Q: The target is a barstar (barnase inhibitor) domain-containing protein from Pseudomonadota.

Target sequence: MNFRYLNERPHVFLDEVFFVQVDPGITDKTDLFNFYYRAMWFPGYFGFNWDAMYDFLCDISWIKKRRILIIHNGLPGMEVNDMGKYFSVLNDVCDSWNGKNHSLHDFQVYFDFTDKDVVEKFIVRK

Starting nanobody, numbered sequentially: QVQLQESGGGLVQPGGSLRLSCAASGSISSLAQVGWYRQAPGKQREQVATILISGLELYADSVKGRFTISRDNAKNTVYLQMNSLKPEDTAVYYCNAAKFLKGGRIEESWGQGTQVTVSS

Backbone model:
């Protein structure tokens, strides 16, 4: 399983981590793409589409911190197809980082434990 | 914009303890994060501890095991319990909060700071 769940309050050390808190107030994919563009400092040639999001999240060479944490406290309220694409992209990005030898980053995605069944239902349909 | 007021700073001997408080003018339960930075004379401001909306706690390596961040959402207050204090912890401590804005923008709020001095 590529996703982790916040059912305890683990301690994380700031010195080694670049963290992104995904705004649960996001309601459409354009807002999501703008959010990631700003929060992760995506280069200006980002294409604002799902393929670009996958490619940029598999790269992250512009960020020096080894650990990249993507944290969801509540899910974005996007329509079902876009939620499915979002989870699929994140899952595929995790697979990409896990398949690398000597990877630049340790890429981790967290969700609220109360969202586990919803999130896993989307990735099983993949 | 949330207003933040720190308290609890002071002079303490090495090995001592202090508890900092940060009172917020509004709800902290909806903020993306609330936390503490510090700045010693002649040094860059550094993040010390933060608590995220999820409850996840993040700490600088230099304070691990000695400092604990906590929050009381009913009182709109965030605390930093500082134990086993060292002279290196001497700094002005600032409370910081971040609120989500549309399109991935962030609105930051800063307190005025409270001095912590660790000296024999």
């Amino acid at each position: 399983m590529n996703f982790r769940y916040l059912n305890e309050r683990p301690h994380v050390f700031l010195d080694e981590v670049f963290f992104v808190q995904v705004d649960p107030g996001i309601t459409d994919k354009t807002d999501l793409f703008n959010f990631y563009y700003r929060a992760m400092w995506f280069p200006g040639y980002f294409g604002f589409n799902w393929d670009a999001m996958y490619d940029f999240l598999c790269d992250i060479s512009w960020i020096k911190k080894r650990r990249i944490l993507i944290i969801h406290n509540g899910l974005p309220g996007m329509e079902v197809n876009d939620m499915g694409k979002y989870f699929s992209v994140l899952n595929d990005v995790c697979d990409s980082w896990n398949g690398k030898n000597h990877s630049l980053h340790d890429f981790q995605v967290y969700f609220d434990f109360t969202d586990k069944d919803v999130v896993e239902k989307f990735i099983v349909r993949k | 914009q949330v207003q933040l007021q720190e308290s609890g700073g002071g002079l303490v001997q090495p090995g001592g303890s202090l508890r900092l408080s940060c009172a917020a003018s509004g709800s902290i339960s909806s903020l993306a994060q609330v936390g503490w930075y510090r700045q010693a004379p002649g040094k860059q401001r550094e993040q010390v501890a933060t608590i995220l909306i999820s409850g996840l706690e993040l700490y600088a390596d230099s304070v691990k095991g000695r400092f604990t961040i906590s929050r009381d959402n009913a009182k709109n207050t965030v605390y930093l319990q500082m134990n086993s204090l060292k002279p290196e912890d001497t700094a002005v401590y600032y409370c910081n909060a971040a609120k989500f804005l549309k399109g991935g923008r962030i609105e930051e709020s800063w307190g005025q700071g409270t001095q912590v001095t660790v000296s024999s």

A: All structures and binding outcomes here are computed predictions, not measurements.

Q: The first candidate has alanine in place of the binder's Gly104, in CDR3, which grazes the target's Phe35 and Arg38. How does it fare?

A: It scores far below the starting design, which remains the parent, meaning the best so far. No reliable pose emerges. The methyl group may crowd this loop or restrict its backbone.

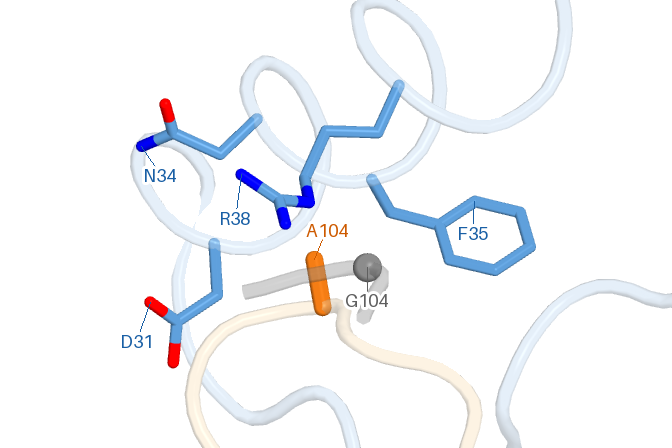
Alanine in place of Gly104 near target Phe35 and Arg38, with the old side chain gray, the new orange and target residues blue. Only one of the repeated predictions is pictured each time, with dashes for its possible hydrogen bonds; only those that persist from model to model count as bonds in the text.

Q: What about tyrosine in place of Gly104, with glutamine in place of Ile53? That CDR2 isoleucine touches target Asn73, and its backbone hydrogen-bonds to Gln21.

A: This also scores far below the parent, without a dependable pose. The ring may be too bulky, though the swaps can't be separated.

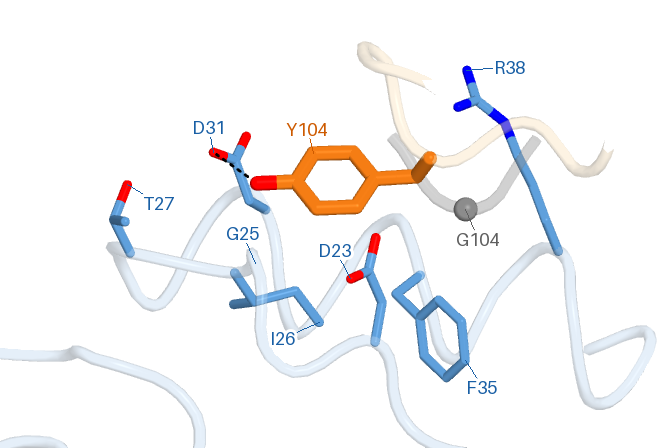
Tyrosine in place of Gly104, near target Asp23, Phe35 and Arg38.

Q: In CDR2, Gly55 brushes target Arg9 and Leu56 rests on Pro10. Suppose alanine goes in place of Gly55 and glycine in place of Leu56?

A: The pair scores far below the parent, and its placement is uncertain. Losing the leucine plausibly removes useful nonpolar contact, and alanine may strain the turn.

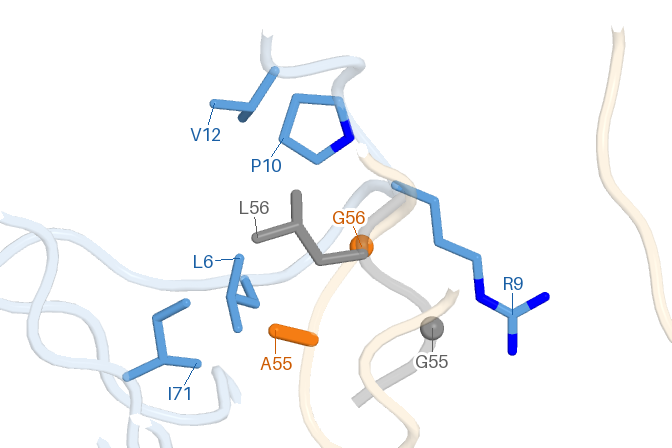
Alanine at 55 and glycine at 56, overlaid on the parent's pose by target Arg9 and Pro10.

Q: Next come isoleucine in place of Ala32, glutamine in place of Ile53, valine in place of Ser54 and tryptophan in place of Arg105. Ala32, in CDR1, bonds through its backbone to target Gln21; Ile53 and Ser54 touch Asn73; Arg105 lies against Arg38.

A: This scores far above the parent and replaces it. Ile32 only skims Gln21, but Gln53 hydrogen-bonds to Asn73 and Val54 adds contact with Leu6. Trp105 lies against Arg38, which gains a bond from the binder's Gly104 backbone. Removing a positive charge beside Arg38 and adding nonpolar contact probably help, but no single swap can be credited.

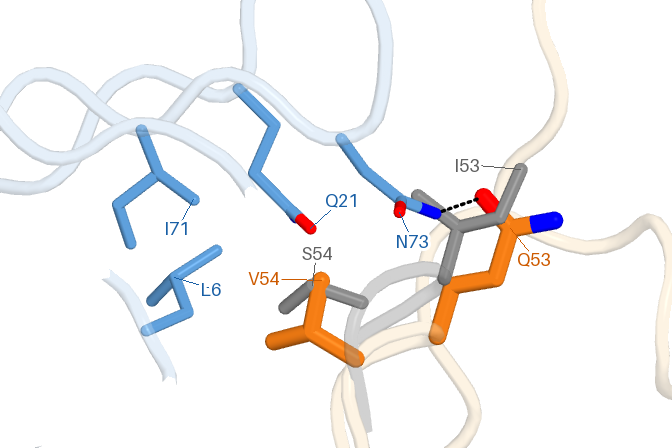
Glutamine at 53 and valine at 54, near target Leu6, Gln21 and Asn73.

Q: What of arginine in place of Thr50, asparagine in place of Leu52, threonine in place of Val54 and tyrosine in place of Phe100? On the target, Thr50 grazes Leu14 and Phe19, Leu52 meets Phe19 and Gln21, Val54 meets Leu6 and Asn73, and Phe100 covers Gln21 through Pro24.

A: They score far below the parent, with no trustworthy pose. All four bring polar or charged groups to largely nonpolar contacts, a likely cost.

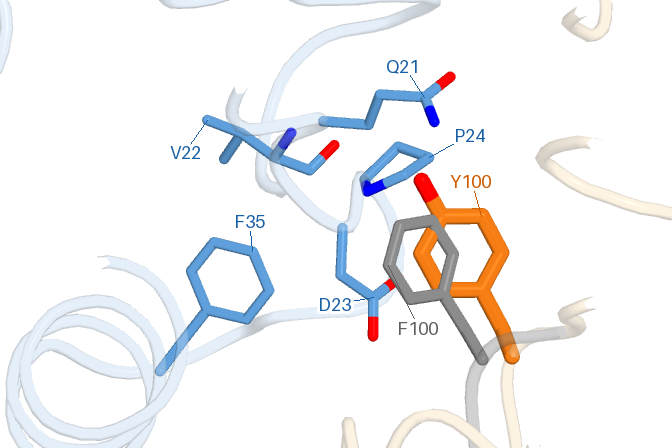
Tyrosine in place of Phe100, overlaid on the parent's pose by target Gln21 through Pro24.

Q: And valine in place of Tyr59, which shares a backbone-to-backbone hydrogen bond with target Leu14?

A: Valine scores above the parent and is carried forward. The same bond persists, so contacts don't explain the gain. A beta-branched residue may suit the extended backbone here.

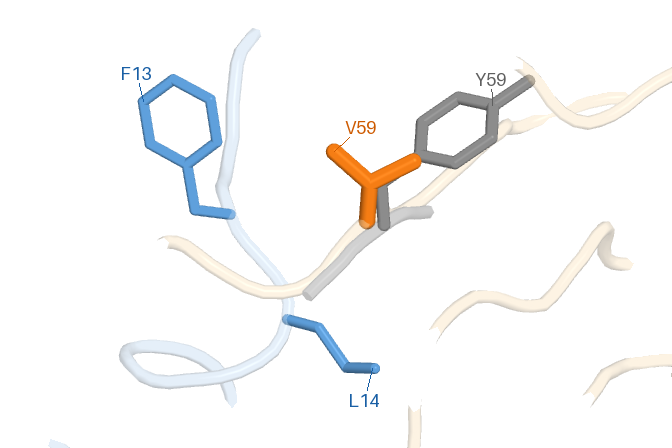
Valine in place of Tyr59, beside target Phe13 and Leu14.

Q: Now take tyrosine in place of both Gln53, which hydrogen-bonds to target Asn73, and Val59, which pairs with Leu14.

A: That scores below the parent. Tyr59 keeps the pairing, but Tyr53 merely rests on Asn73. The binder's Gly55 loses a bond to Arg9, and its Leu58 leaves Val12. Undoing the valine swap could itself account for the drop.

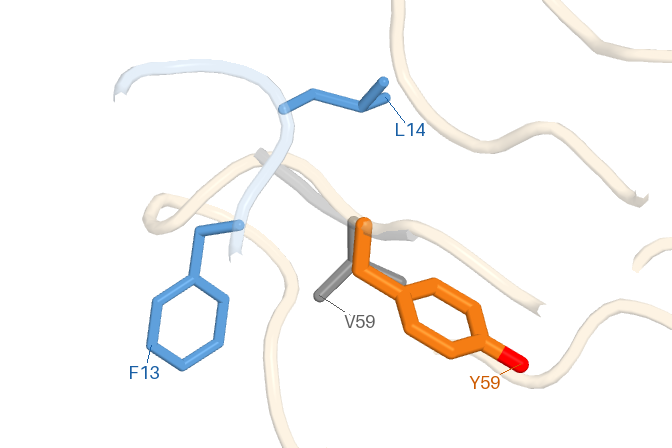
Tyrosine in place of Val59, beside target Phe13 and Leu14.

Q: How about arginine in place of Gly55 and serine in place of Val59? Their backbones bond to target Arg9 and Leu14, respectively.

A: The candidate scores far below the parent and has no convincing pose. Arginine would put a positive charge near Arg9, and serine may support the strand less well.

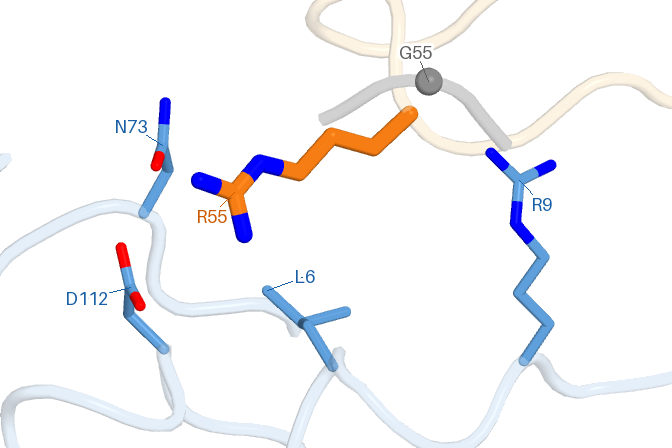
Arginine in place of Gly55, overlaid on the parent's pose near target Leu6 and Arg9.

Q: What does arginine do in place of Lys99, a CDR3 residue without lasting target contact?

A: It scores about level with the parent, which stays. Arg99 likewise makes no stable contact and preserves the charge, so little effect is expected.

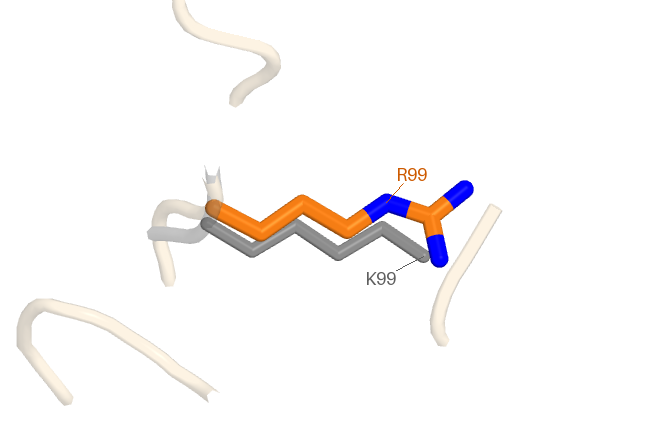
Arginine in place of Lys99, with no target residue close enough to draw.

Q: Suppose that swap joins phenylalanine in place of Leu56, which touches target Pro10, and serine in place of Gly104, whose backbone bonds to Arg38?

A: Together they score above the parent, and all three are kept. Phe56 stays on Pro10, and Arg99 remains uninvolved. Ser104 retains the Arg38 bond, hydrogen-bonds to Asp23 and touches Phe35. The binder's Glu57 gains a salt bridge to Arg9, while its Phe100 trades Pro24 for Val22 and Phe35. Position 104 evidently can take a side chain in this parent, perhaps because a small hydroxyl suits Asp23, though Phe56 may share the credit.

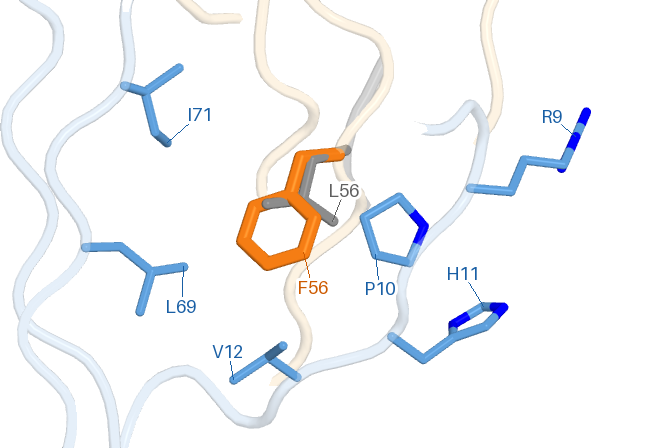
Phenylalanine in place of Leu56, near target Arg9, Pro10 and Ile71.

Q: Consider isoleucine in place of Val54, tyrosine in place of Phe56, leucine in place of Gly103 and aspartate in place of Trp105. Val54 touches target Leu6, Ile71 and Asn73, and Phe56 touches Pro10. Gly103 bonds through its backbone to Arg38, where Trp105 rests.

A: This set scores far below the parent. Yet Ile54 and Leu103 preserve those contacts, Tyr56 adds Leu6 and Asp105 forms a salt bridge with Arg38. The binder's Phe100 does lose Val22, but contacts hardly explain the fall. An exposed salt bridge may be a poor substitute for tryptophan's broad face.

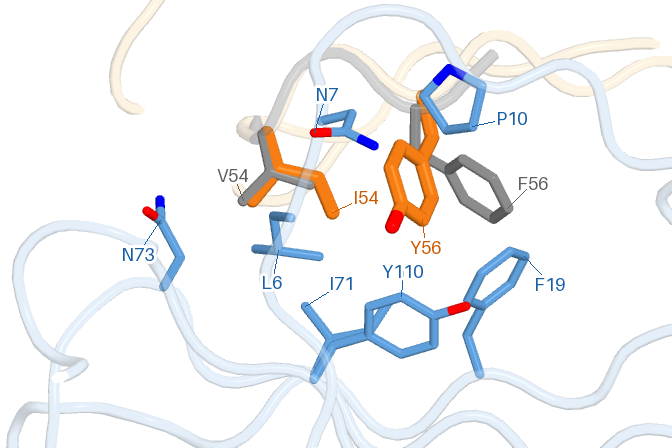
Isoleucine at 54 and tyrosine at 56, near target Leu6, Pro10 and Ile71.

Q: What happens with asparagine in place of Leu58, which sits against target Leu14 and Phe19?

A: Alone, it scores far below the parent, leaving no credible pose. The amide is near leucine in size, so its polarity is the likely problem on this hydrophobic patch.

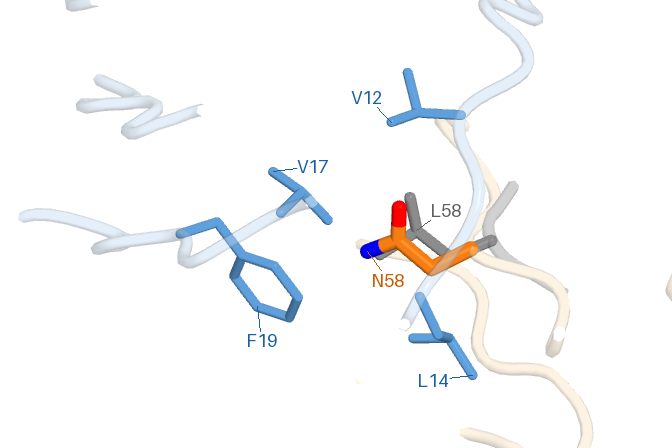
Asparagine in place of Leu58, overlaid on the parent's pose by target Leu14 and Phe19.

Q: And aspartate in place of Gly55, now only brushing target Arg9, with leucine in place of Phe56, on Pro10?

A: These score far below the parent, although Asp55 makes a backbone bond to Arg9 and Leu56 still touches Pro10. The contacts give no clear cause. The turn may need glycine's flexibility, or the ring may be missed.

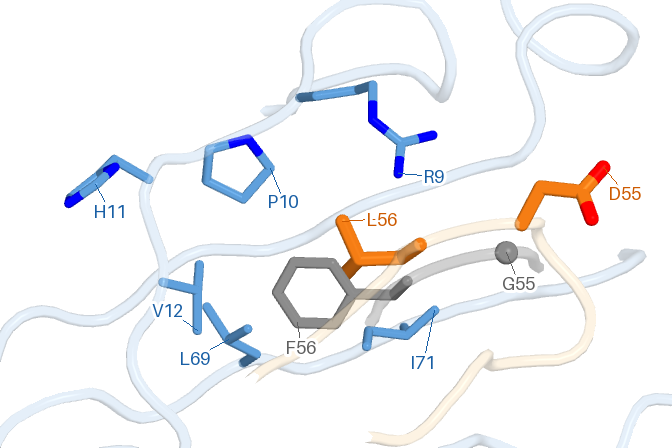
Aspartate at 55 and leucine at 56, near target Arg9 and Pro10.

Q: Another candidate has methionine in place of Gln33, phenylalanine in place of Glu57 and lysine in place of Val59. Gln33 touches target Phe19 and hydrogen-bonds to Gln21, Glu57 forms the Arg9 salt bridge, and Val59 pairs with Leu14.

A: It scores far below the parent, with its position unresolved. Giving up polar partners for both Gln21 and Arg9 may be responsible.

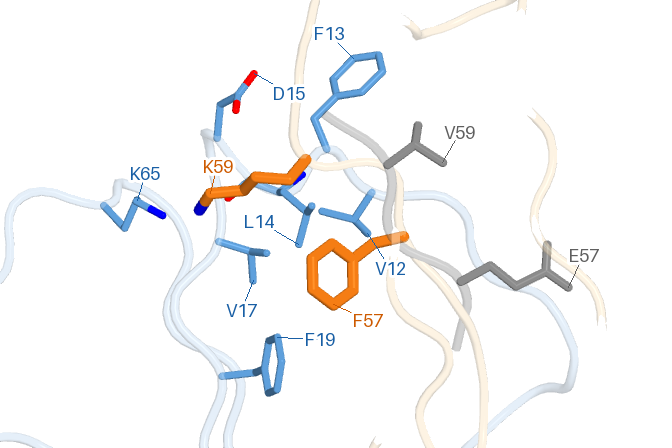
Phenylalanine at 57 and lysine at 59, overlaid on the parent's pose near target Val12, Phe13 and Leu14.

Q: What about asparagine in place of Leu52, serine in place of Phe100 and lysine in place of Leu101? Leu52 meets target Phe19 and Gln21, Phe100 covers Val22, Asp23 and Phe35, and Leu101 grazes Asp23.

A: Again no firm pose appears, and the candidate scores far below the parent. Stripping nonpolar side chains from two loops probably removes too much packing.

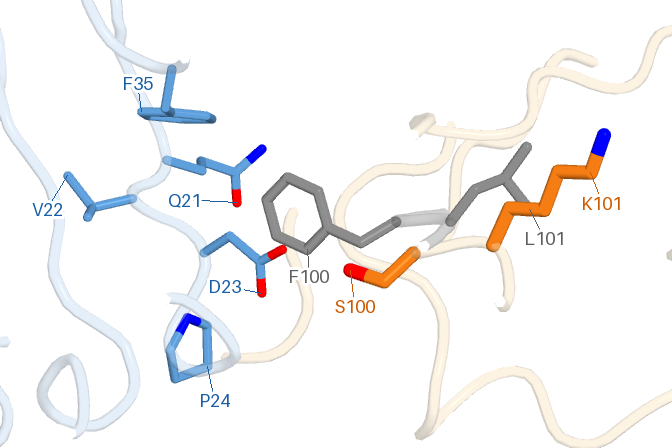
Serine at 100 and lysine at 101, overlaid on the parent's pose near target Val22, Asp23 and Phe35.

Q: And just valine in place of Phe100, against those same target residues, Val22, Asp23 and Phe35?

A: Valine scores below the parent. It reaches only Asp23, while the binder's Gln33 loses Phe19 and its Glu57 loses the Arg9 salt bridge. Being hydrophobic seems insufficient without the ring's reach.

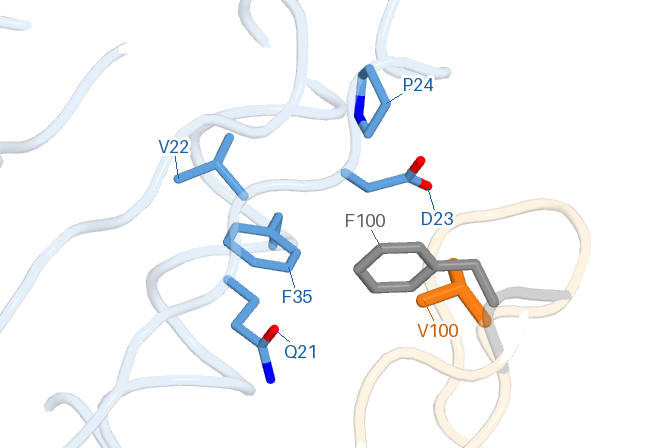
Valine in place of Phe100, near target Val22, Asp23 and Phe35.

Q: How do leucine in place of Ile32 and tryptophan in place of Phe56 fare? Ile32's backbone bonds to target Gln21, and Phe56 rests on Pro10.

A: They score above the parent and become the new one. Leu32 keeps the bond and also presses against Gln21. Trp56 spreads across Leu6, Arg9, Pro10, Ile71 and Tyr110, hydrogen-bonding to Leu6's backbone. That probably outweighs the contacts lost from the binder's Gln33 and Leu52 to Gln21, and from its Val54 to Ile71, though neither swap is isolated.

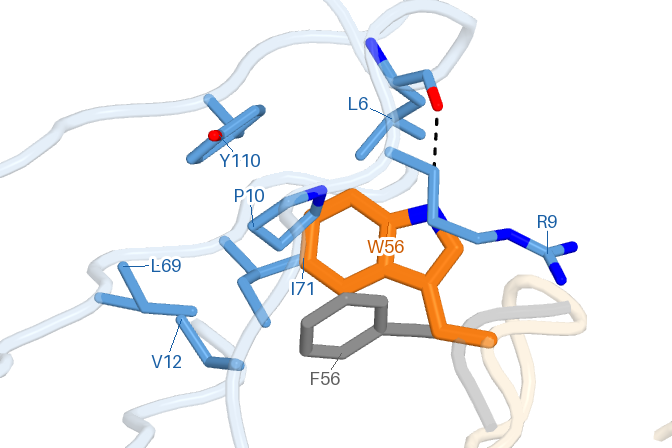
Tryptophan in place of Phe56, among target Leu6, Arg9, Pro10, Ile71 and Tyr110.

Q: Take glycine in place of Leu32, isoleucine in place of Phe100, alanine in place of Gly103 and asparagine in place of Ser104. Leu32 contacts target Gln21, and Phe100 covers Val22, Asp23 and Phe35. Gly103 and Ser104 bond to Arg38, with Ser104 also engaging Asp23 and Phe35.

A: The combination scores far below the parent. Gly32 and Ala103 keep their backbone bonds, but Ile100 touches only Gln21 and Asn104 just skims Arg38. Losing both residues' hold on Asp23 and Phe35 is a likely cause.

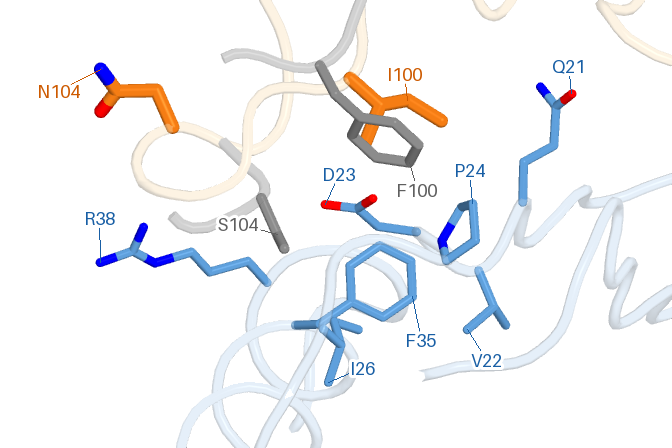
Isoleucine at 100 and asparagine at 104, near target Gln21, Asp23, Phe35 and Arg38.

Q: Which design is best overall?

A: The one carrying Leu32, Gln53, Val54, Trp56, Val59, Arg99, Ser104 and Trp105. It scores far above the start, with a confidently predicted interface.

Final sequence: QVQLQESGGGLVQPGGSLRLSCAASGSISSLLQVGWYRQAPGKQREQVATILQVGWELVADSVKGRFTISRDNAKNTVYLQMNSLKPEDTAVYYCNAARFLKGSWIEESWGQGTQVTVSS

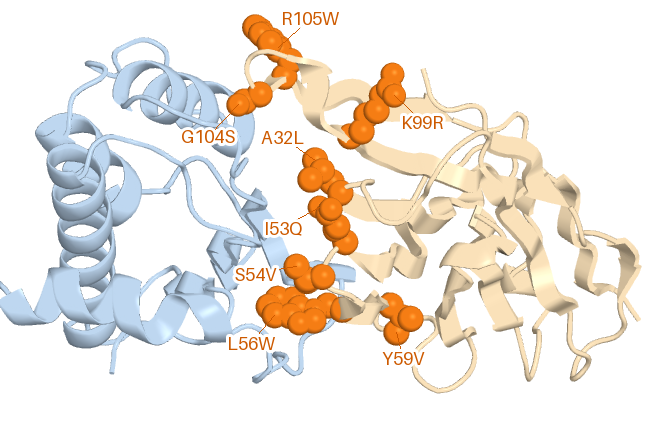
The final complex, with the target pale blue, the binder pale orange and side chains changed from the start as orange spheres.

Q: What does this target want from a binder?

A: The predictions favor a broadly hydrophobic CDR2: leucines at 52 and 58 over target Phe19 and Leu14, valine at 54 by Leu6, tryptophan at 56 around Pro10, and valine at 59 pairing with Leu14's backbone. In CDR1, Leu32 and Gln33 cover target Gln21 and Phe19. In CDR3, they favor phenylalanine at 100 against Phe35, a small hydroxyl at 104 for Asp23, and tryptophan at 105 against Arg38.

Single swaps give the clearest guidance: prefer valine to tyrosine at 59, and avoid a polar residue at 58 or a small one at 100. Alanine at 104 also fares badly in the starting design. Replacing Gly55 or Gly103, or making 52 polar, looks unfavorable, but only from combined swaps. A new salt bridge or hydrogen bond does not by itself promise better predicted binding.